Designing a minibinder for a mussel perlucin-like protein

The target is a perlucin-like protein from the mussel Mytilus, or possibly one domain of it.

Target sequence: MQTDSKWGIYEPEKACPNDWDLFQSYCYYFSVDESNWTDSKSSCQNQESMLAEVVSTEQLAFLTTKAGEYGSKFYFLGGSDIVTEGEWIWTTSRTNFTVTNWTPSAPSDDKGKENCLEMRKGAGYQWNDVHCDKNKTYICQRPLL

Starting minibinder, 73 residues long: EVEYDDLSREDREEYRRYLKRLKRKLYEQASSPEEYEEMLKAMHQNLDEVFEEFLKELARKHGWEGGKYRKRR

Structure prediction before any mutation:
Amino acid sequence: MQTDSKWGIYEPEKACPNDWDLFQSYCYYFSVDESNWTDSKSSCQNQESMLAEVVSTEQLAFLTTKAGEYGSKFYFLGGSDIVTEGEWIWTTSRTNFTVTNWTPSAPSDDKGKENCLEMRKGAGYQWNDVHCDKNKTYICQRPLL
Amino acid sequence: EVEYDDLSREDREEYRRYLKRLKRKLYEQASSPEEYEEMLKAMHQNLDEVFEEFLKELARKHGWEGGKYRKRR
């Protein structure tokens, strides 16, 4: 046994700031405050991060589990169709969704009304489109440094 | 019924610290990574009870009555 880890060789470096959660090569912050989508995005940027963008099923599972653990009713993610109605993109990376978790009735395609992406506790943290001006908790992500 | 979103900002942070302490205790008790994962699954299957225990500890610590959070008086 040559590591600090109880059962293995992985190194438990203090890679994430206090109150951030480590997953793979990223740190995630599940906010305690609520903000509209734009202010949530700015809040993440002010913490040298971005609203979380889901690119793998493993990441999706992690975010869903942590959301349930903390228990807020809603979390904004970094997806929106504001730029092009009906076209959902990750707004920071400017990429299309390749992994999704929409509720069966979402997105509603209601142009001009619900253009921002949230996870909903009432739907098992499946995804819903919501008005961007609503105040919700949000998830930031930043690279592990 | 009191939910996470009904908590003040400070108490939401306290709940997160409570969860961290709970997981640390589970980690220390587990004899293998597999047992730790089983303990985490059990915790996640009982999050309502975990949250209710937190509320009891919070109330006892601060001597609260009525209104926002439940406590005995």

The site includes an exposed loop carrying target K6 and W7, a stretch from F30 and V32 to the acidic D33 and E34, and a helix bearing T65, E69 and Y70 that runs into a loop at G71 to K73. The binder meets it with two helices, their connecting loop and an N-terminal loop. All the structures and binding outcomes here are computed, and none is measured. Each design is made from the best one so far, the working design, and compared with it.

Problem. In the binder's first helix, E28 makes a backbone hydrogen bond to target K6. In the second, H44 rests on target T65 and E69 and hydrogen bonds to the latter. Would E28Y+H44N be a stronger or a weaker candidate?

Solution. Far weaker, the prediction suggests, so neither replacement is kept. No reliable binding arrangement emerges. The shorter asparagine may fail to reach target E69, but either replacement could be responsible.

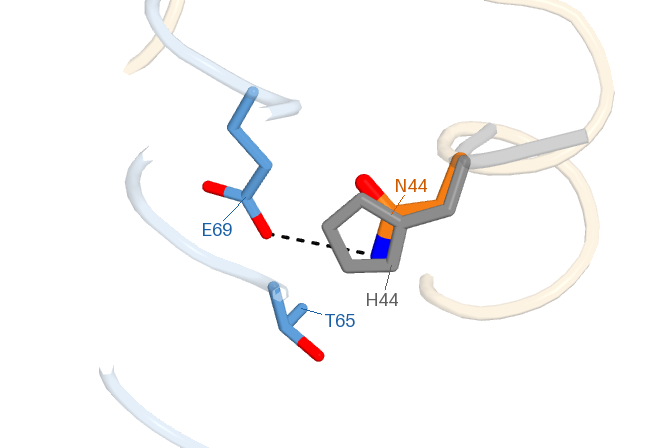
H44N beside target T65 and E69, with the old side chain gray, the new one orange and target residues blue. The close-ups each come from a single predicted structure, whose polar contacts are dashed; a bond that most other predictions lack is treated as absent in the text.

Problem. Binder Y4, in the N-terminal loop, lies against target Y70, G71 and S72. Could you tell whether Y4F improves affinity?

Solution. Yes, predicted affinity improves, and Y4F enters the working design. Phenylalanine touches the same residues, while binder R12 gains a salt bridge to target E34. The ring seems sufficient here, and omitting the hydroxyl may make it easier to bury.

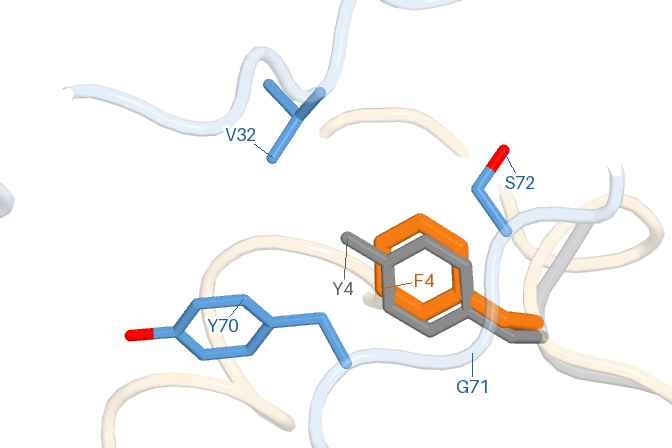
Y4F with target V32, Y70, G71 and S72.

Problem. Binder R16, in the first helix, hydrogen bonds to the backbone of target F30 and S31 and leans on F30, V32 and Y70. What is the verdict on R16H?

Solution. Beneficial, as modelled, and it is carried forward. Histidine keeps only the contacts with target F30 and Y70. A compact ring may suit these aromatic neighbours well enough to outweigh the lost hydrogen bonds.

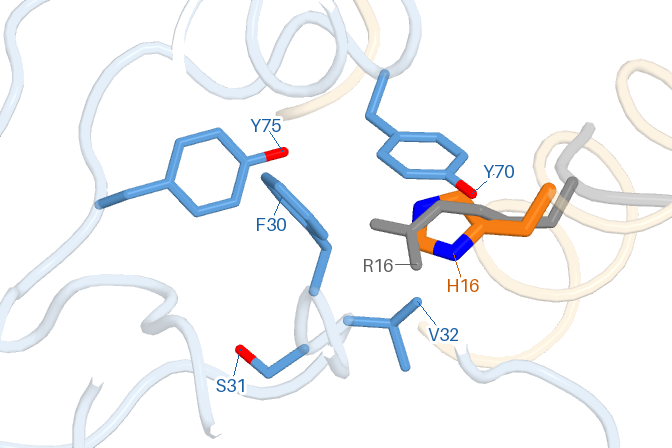
R16H among target F30, S31, V32, Y70 and Y75.

Problem. Along the first helix, binder L19 touches target E69 and Y70, while binder Y27 covers target K6 and W7, with a backbone hydrogen bond to K6. Does L19P+Y27F send binding up, down, or leave it flat?

Solution. Predicted binding goes sharply down, with no dependable placement on the target, and the pair is dropped. Proline lacks the backbone amide hydrogen a helix needs, making it the likelier cause, though it is not tested alone.

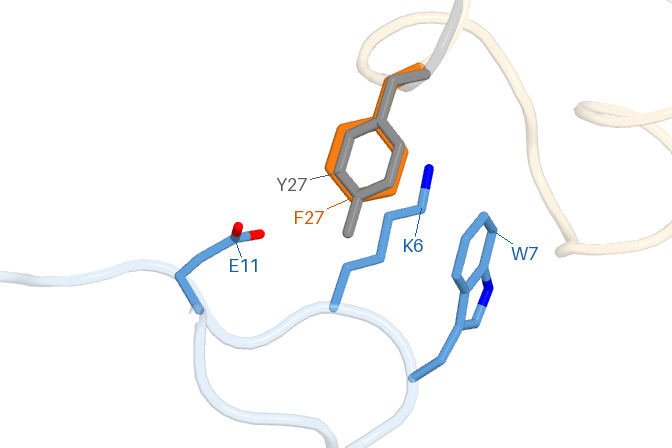
Y27F, overlaid on the working design's pose, with target K6, W7 and E11.

Problem. Binder K20, in the first helix, has no consistent target partner. Is the binder worse after K20R?

Solution. No, it is expected to bind about the same, and lysine stays. Arginine lies against target D19, forms salt bridges with D19 and D21, and hydrogen bonds to Y70 and the D19 backbone. The cost of shedding water and immobilizing a long side chain may cancel these gains.

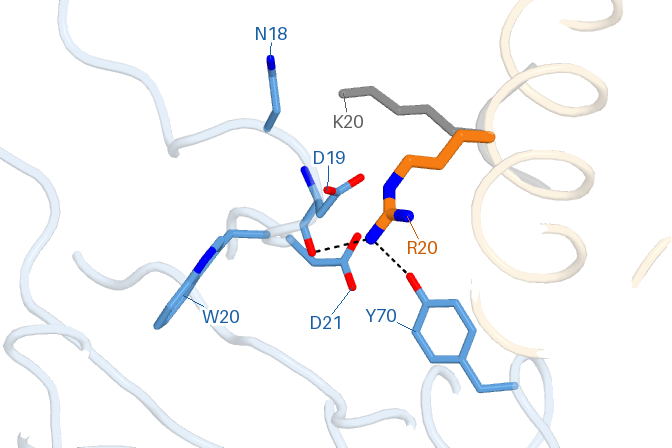
K20R with target N18, D19, W20, D21 and Y70.

Problem. Binder Y27 lies across target K6 and W7 near the end of the first helix. Would Y27R be a stronger or a weaker candidate?

Solution. Neither; it is predicted to be equivalent, so tyrosine remains. Arginine keeps the packing and backbone hydrogen bond with target K6, loses W7 and gains a salt bridge to E11. This looks like an even trade of aromatic contact for charge pairing.

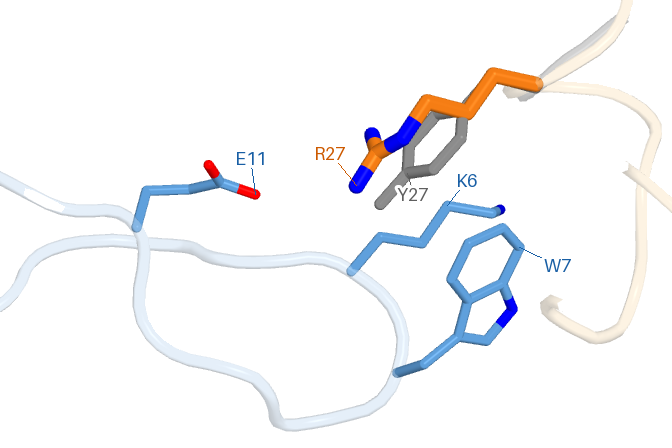
Y27R with target K6, W7 and E11.

Problem. Binder S32, in the connecting loop, only grazes target W7. Can you say whether S32V improves affinity?

Solution. No, computed affinity is steady, and serine stays. Valine also just brushes target W7, so its extra hydrophobic surface probably goes unused.

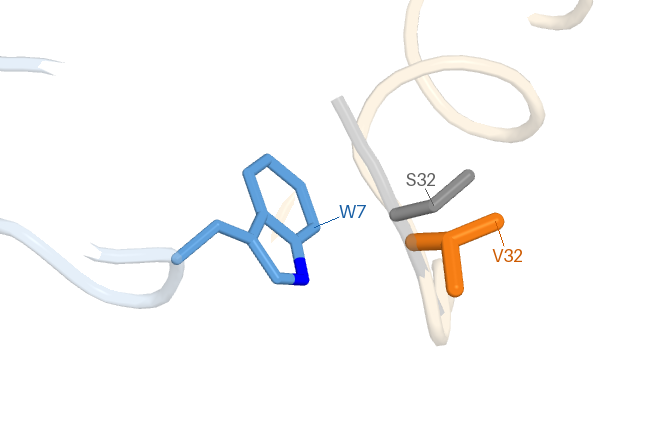
S32V near target W7.

Problem. Binder R17, in the first helix, forms a salt bridge with target D19. Your verdict on R17I?

Solution. Neutral in the prediction, and it is not adopted. Isoleucine finds no lasting target contact. The lost bridge apparently contributes little, as is common for charge pairs exposed to water.

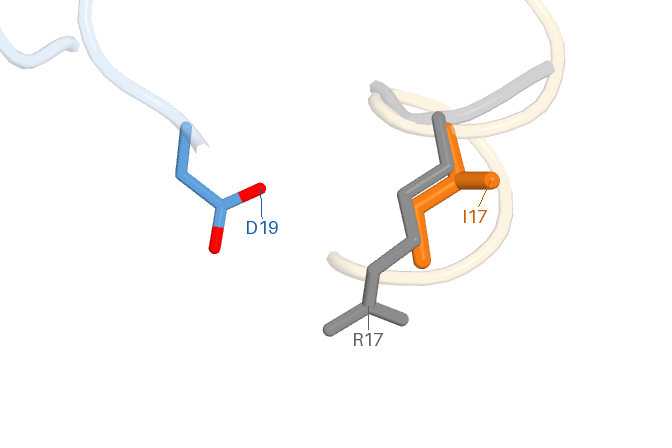
R17I near target D19.

Problem. Binder K20 still lacks a regular target contact from its place in the first helix. Up, down, or flat: how does K20L affect binding?

Solution. Down, by a large predicted margin, and lysine is retained. The variant has no convincing bound position, and lysine's contacts do not explain the loss. Since arginine is tolerated, positive charge near target D19 and D21 may matter.

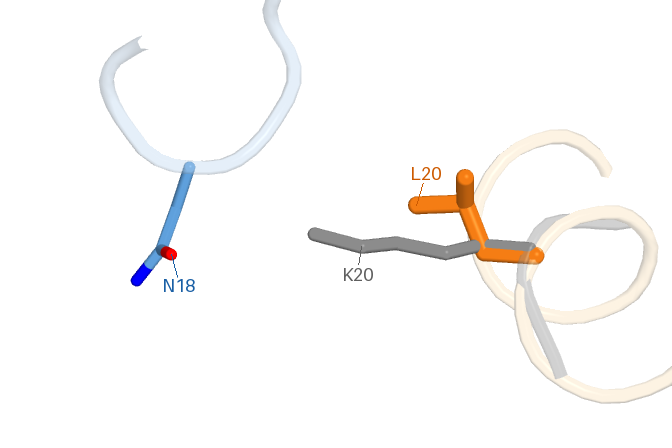
K20L, overlaid on the working design's pose, near target N18.

Problem. Binder H16 sits against the rings of target F30 and Y70. Is the binder worse after H16Y than the working design?

Solution. Yes, it is predicted to bind far worse and cannot be placed with confidence, so histidine stays. Space may be limited: histidine fits and flexible arginine can bend, whereas tyrosine's larger, rigid ring may crowd the site.

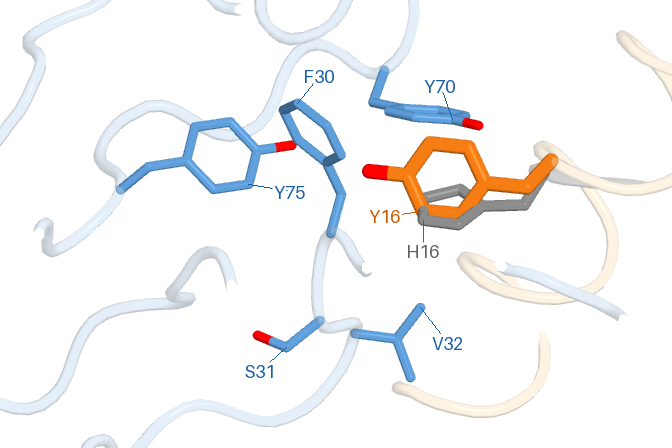
H16Y, overlaid on the working design's pose, with target F30, S31, V32, Y70 and Y75.

Problem. Binder E13, in the first helix, touches target V32. Binder H44, in the second, rests on target E69 and hydrogen bonds to it. Would E13R+H44R be a stronger or a weaker candidate?

Solution. Stronger, by the prediction, and both join the working design. R13 still touches target V32, while R44 lies along target T65 and E69 and forms a salt bridge with E69. Added positive charge plausibly suits this acidic surface, although the credit cannot be divided between the replacements.

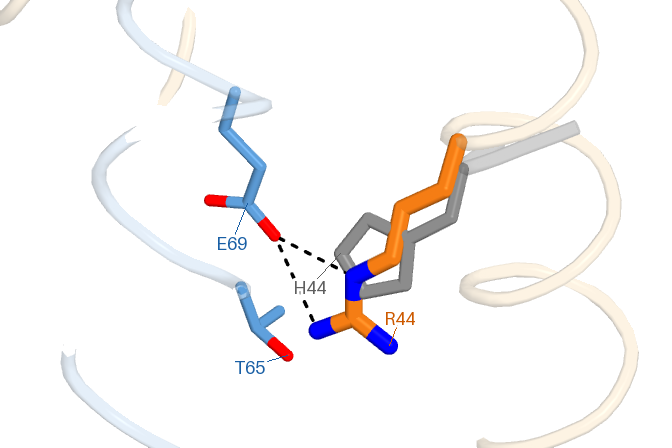
H44R with target T65 and E69.

Problem. Binder F4 lies on target Y70, G71 and S72, and binder P33 meets target W7 at the start of the second helix. Could you tell whether F4Y+P33K improves affinity?

Solution. No, modelled affinity is steady, and neither is kept. Tyrosine retains the ring's contacts, but lysine leaves target W7. Binder D5 also stops packing against target S72 and is no longer close to E34. Phenylalanine's earlier advantage may depend on context or be offset by P33K; the contacts do not settle this.

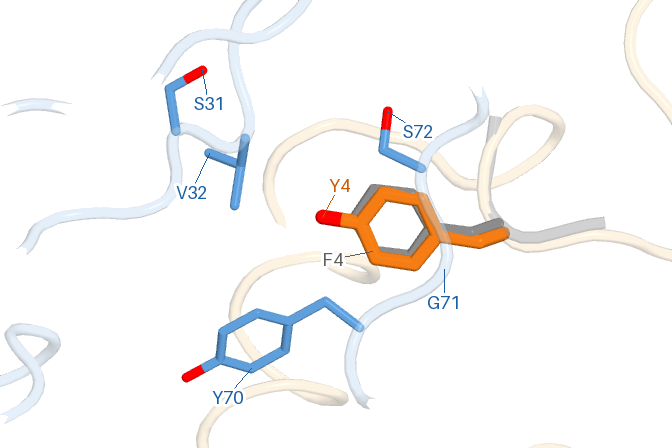
F4Y with target S31, V32, Y70, G71 and S72.

Problem. Binder D5, in the N-terminal loop, nestles against target S72 and K73, hydrogen bonding to S72 and the K73 backbone. It also sits near the like charge of target E34. What is the verdict on D5N?

Solution. Neutral, as computed, so aspartate remains. Asparagine preserves the loop contacts and turns the repulsion with target E34 into a hydrogen bond, but binder F4 loses touch with target Y70. These changes may balance.

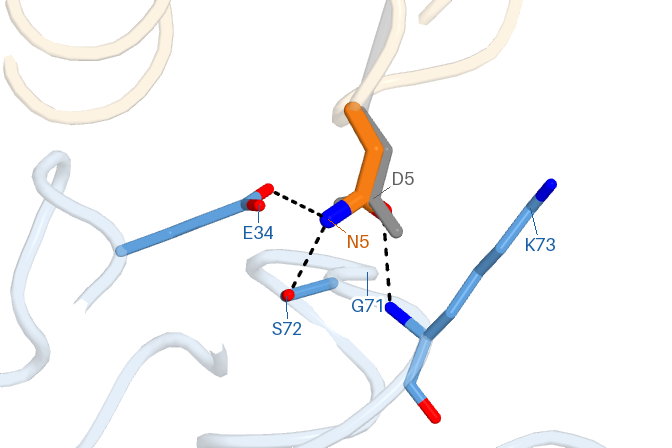
D5N with target E34, G71, S72 and K73.

Problem. Binder L19 presses on target E69 and Y70, and binder Y36, in the second helix, meets target W7. Is binding up, down, or flat with L19E+Y36F?

Solution. Far down in the prediction, with no trustworthy complex, and both are discarded. Glutamate would put a negative charge against target E69 where leucine offers nonpolar packing. That is the likelier cause, though losing the hydroxyl of binder Y36 could contribute.

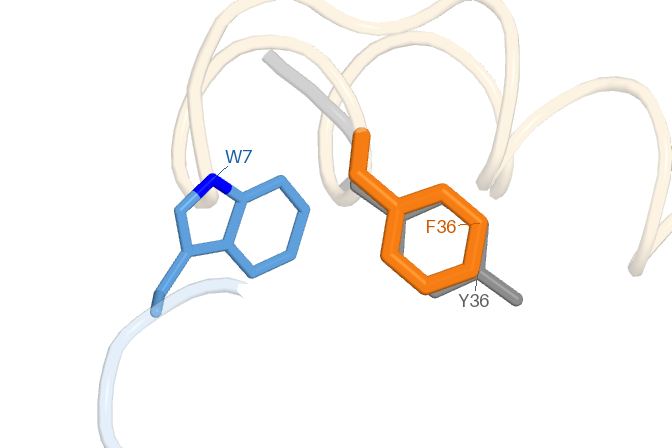
Y36F, overlaid on the working design's pose, beside target W7.

Problem. In the present working design, binder K20 forms a salt bridge with target D21 and a hydrogen bond to the backbone of target W20. Is the binder worse after K20R in this setting?

Solution. No, predicted binding is about the same, and lysine stays. Arginine again rests on target D19, pairs with D19 and D21, and hydrogen bonds to Y70 and the D19 backbone. Either positive side chain seems to suffice.

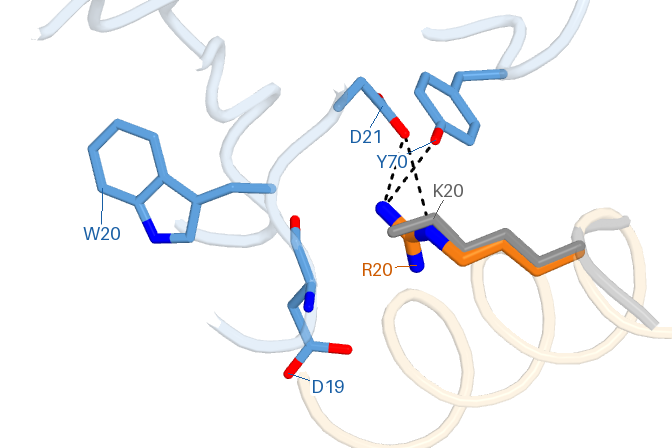
K20R with target D19, W20, D21 and Y70.

Problem. Binder A30, in the connecting loop, touches target W7 and makes a backbone hydrogen bond to target K6. Would A30V be a stronger or a weaker candidate?

Solution. Neither; the two are modelled as equivalent, and alanine is retained. Valine keeps both interactions. The hydrogen bond needs no particular side chain, and the added bulk apparently finds little to fill.

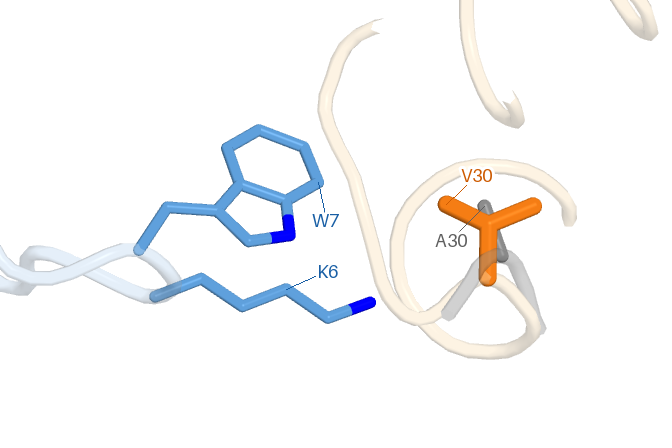
A30V with target K6 and W7.

Problem. Binder F4 spans target Y70, G71 and S72, while binder E28 makes a backbone hydrogen bond to target K6. Can you say whether F4L+E28K improves affinity?

Solution. No, predicted affinity drops, and the pair is set aside. K28 keeps the backbone bond, but L4 reaches only target G71. Binder D5 takes over binder E3's salt bridge to target K73, loses its hydrogen bond to target S72 and is no longer near E34. Losing the flat ring may unsettle this loop, though a new positive charge near target K6 could also hurt.

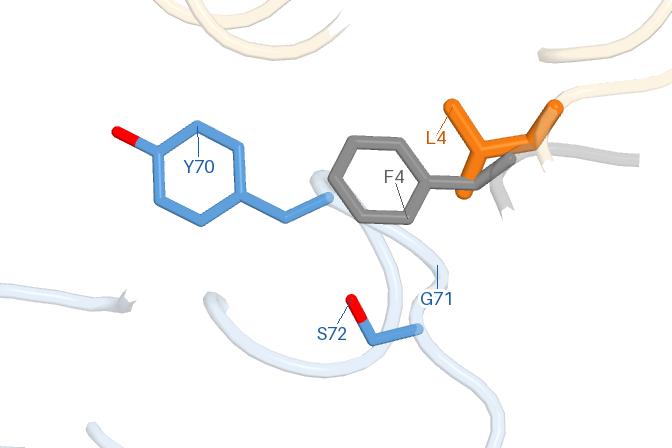
F4L with target Y70, G71 and S72.

Problem. Binder S31, in the connecting loop, makes a backbone hydrogen bond to target W7. Your verdict on S31Y?

Solution. Neutral, by the prediction, so serine stays. Tyrosine keeps that bond and adds no contact, suggesting that the main chain does the work here.

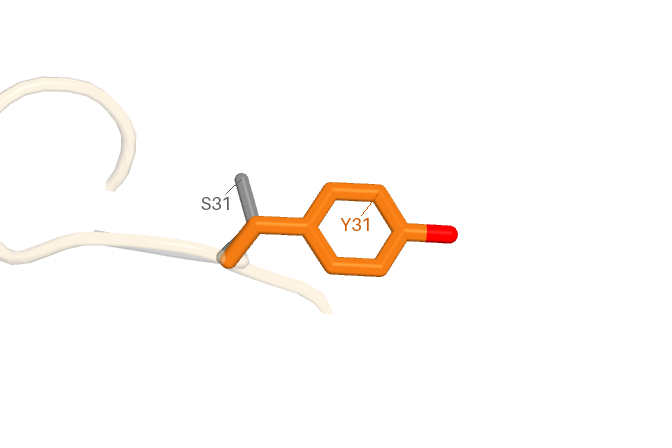
S31Y, with no target residue near enough to be drawn.

The best design overall carries Y4F+E13R+R16H+H44R. It is predicted to bind far better than the starting design, and its interface is modelled with confidence.

Final sequence: EVEFDDLSREDRREYHRYLKRLKRKLYEQASSPEEYEEMLKAMRQNLDEVFEEFLKELARKHGWEGGKYRKRR

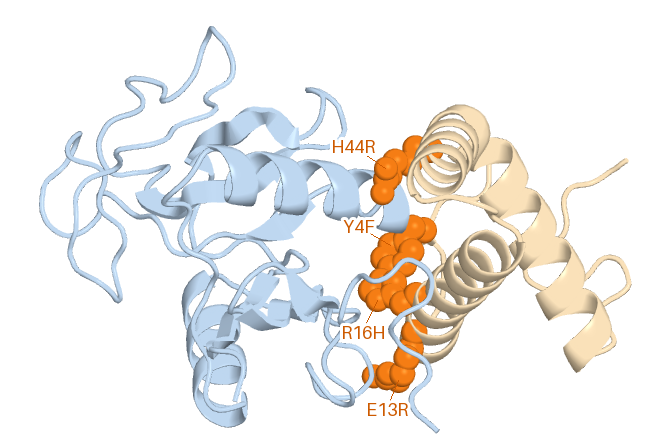
The whole final complex, with the target pale blue, the binder pale orange and side chains that differ from the start as orange spheres.

The predictions favor close packing around target Y70. That means an aromatic ring at binder position 4, with phenylalanine ahead of tyrosine in the direct comparison, a compact histidine at 16 against target F30 and Y70, and leucine retained at 19 against target E69 and Y70.

Around this centre, they favor positive side chains facing the target's acids. Binder R9 and R12 pair with target D33 and E34, lysine or arginine at binder position 20 with target D21, and binder K23 and R44 with target E69. The gain with R44 is seen only together with binder R13. At target K6 and W7, the binder uses backbone hydrogen bonds and packing from Y27, A30, P33 and Y36, and the single replacements tried in that region bring no predicted gain.

The predictions argue against tyrosine at binder position 16 and leucine at 20. Less certainly, because they come in pairs, they also disfavor proline or glutamate at 19, leucine at 4, and E28Y+H44N. Extra contacts alone do not ensure better predicted binding; a side chain's size and charge appear to matter more than how many neighbours it touches.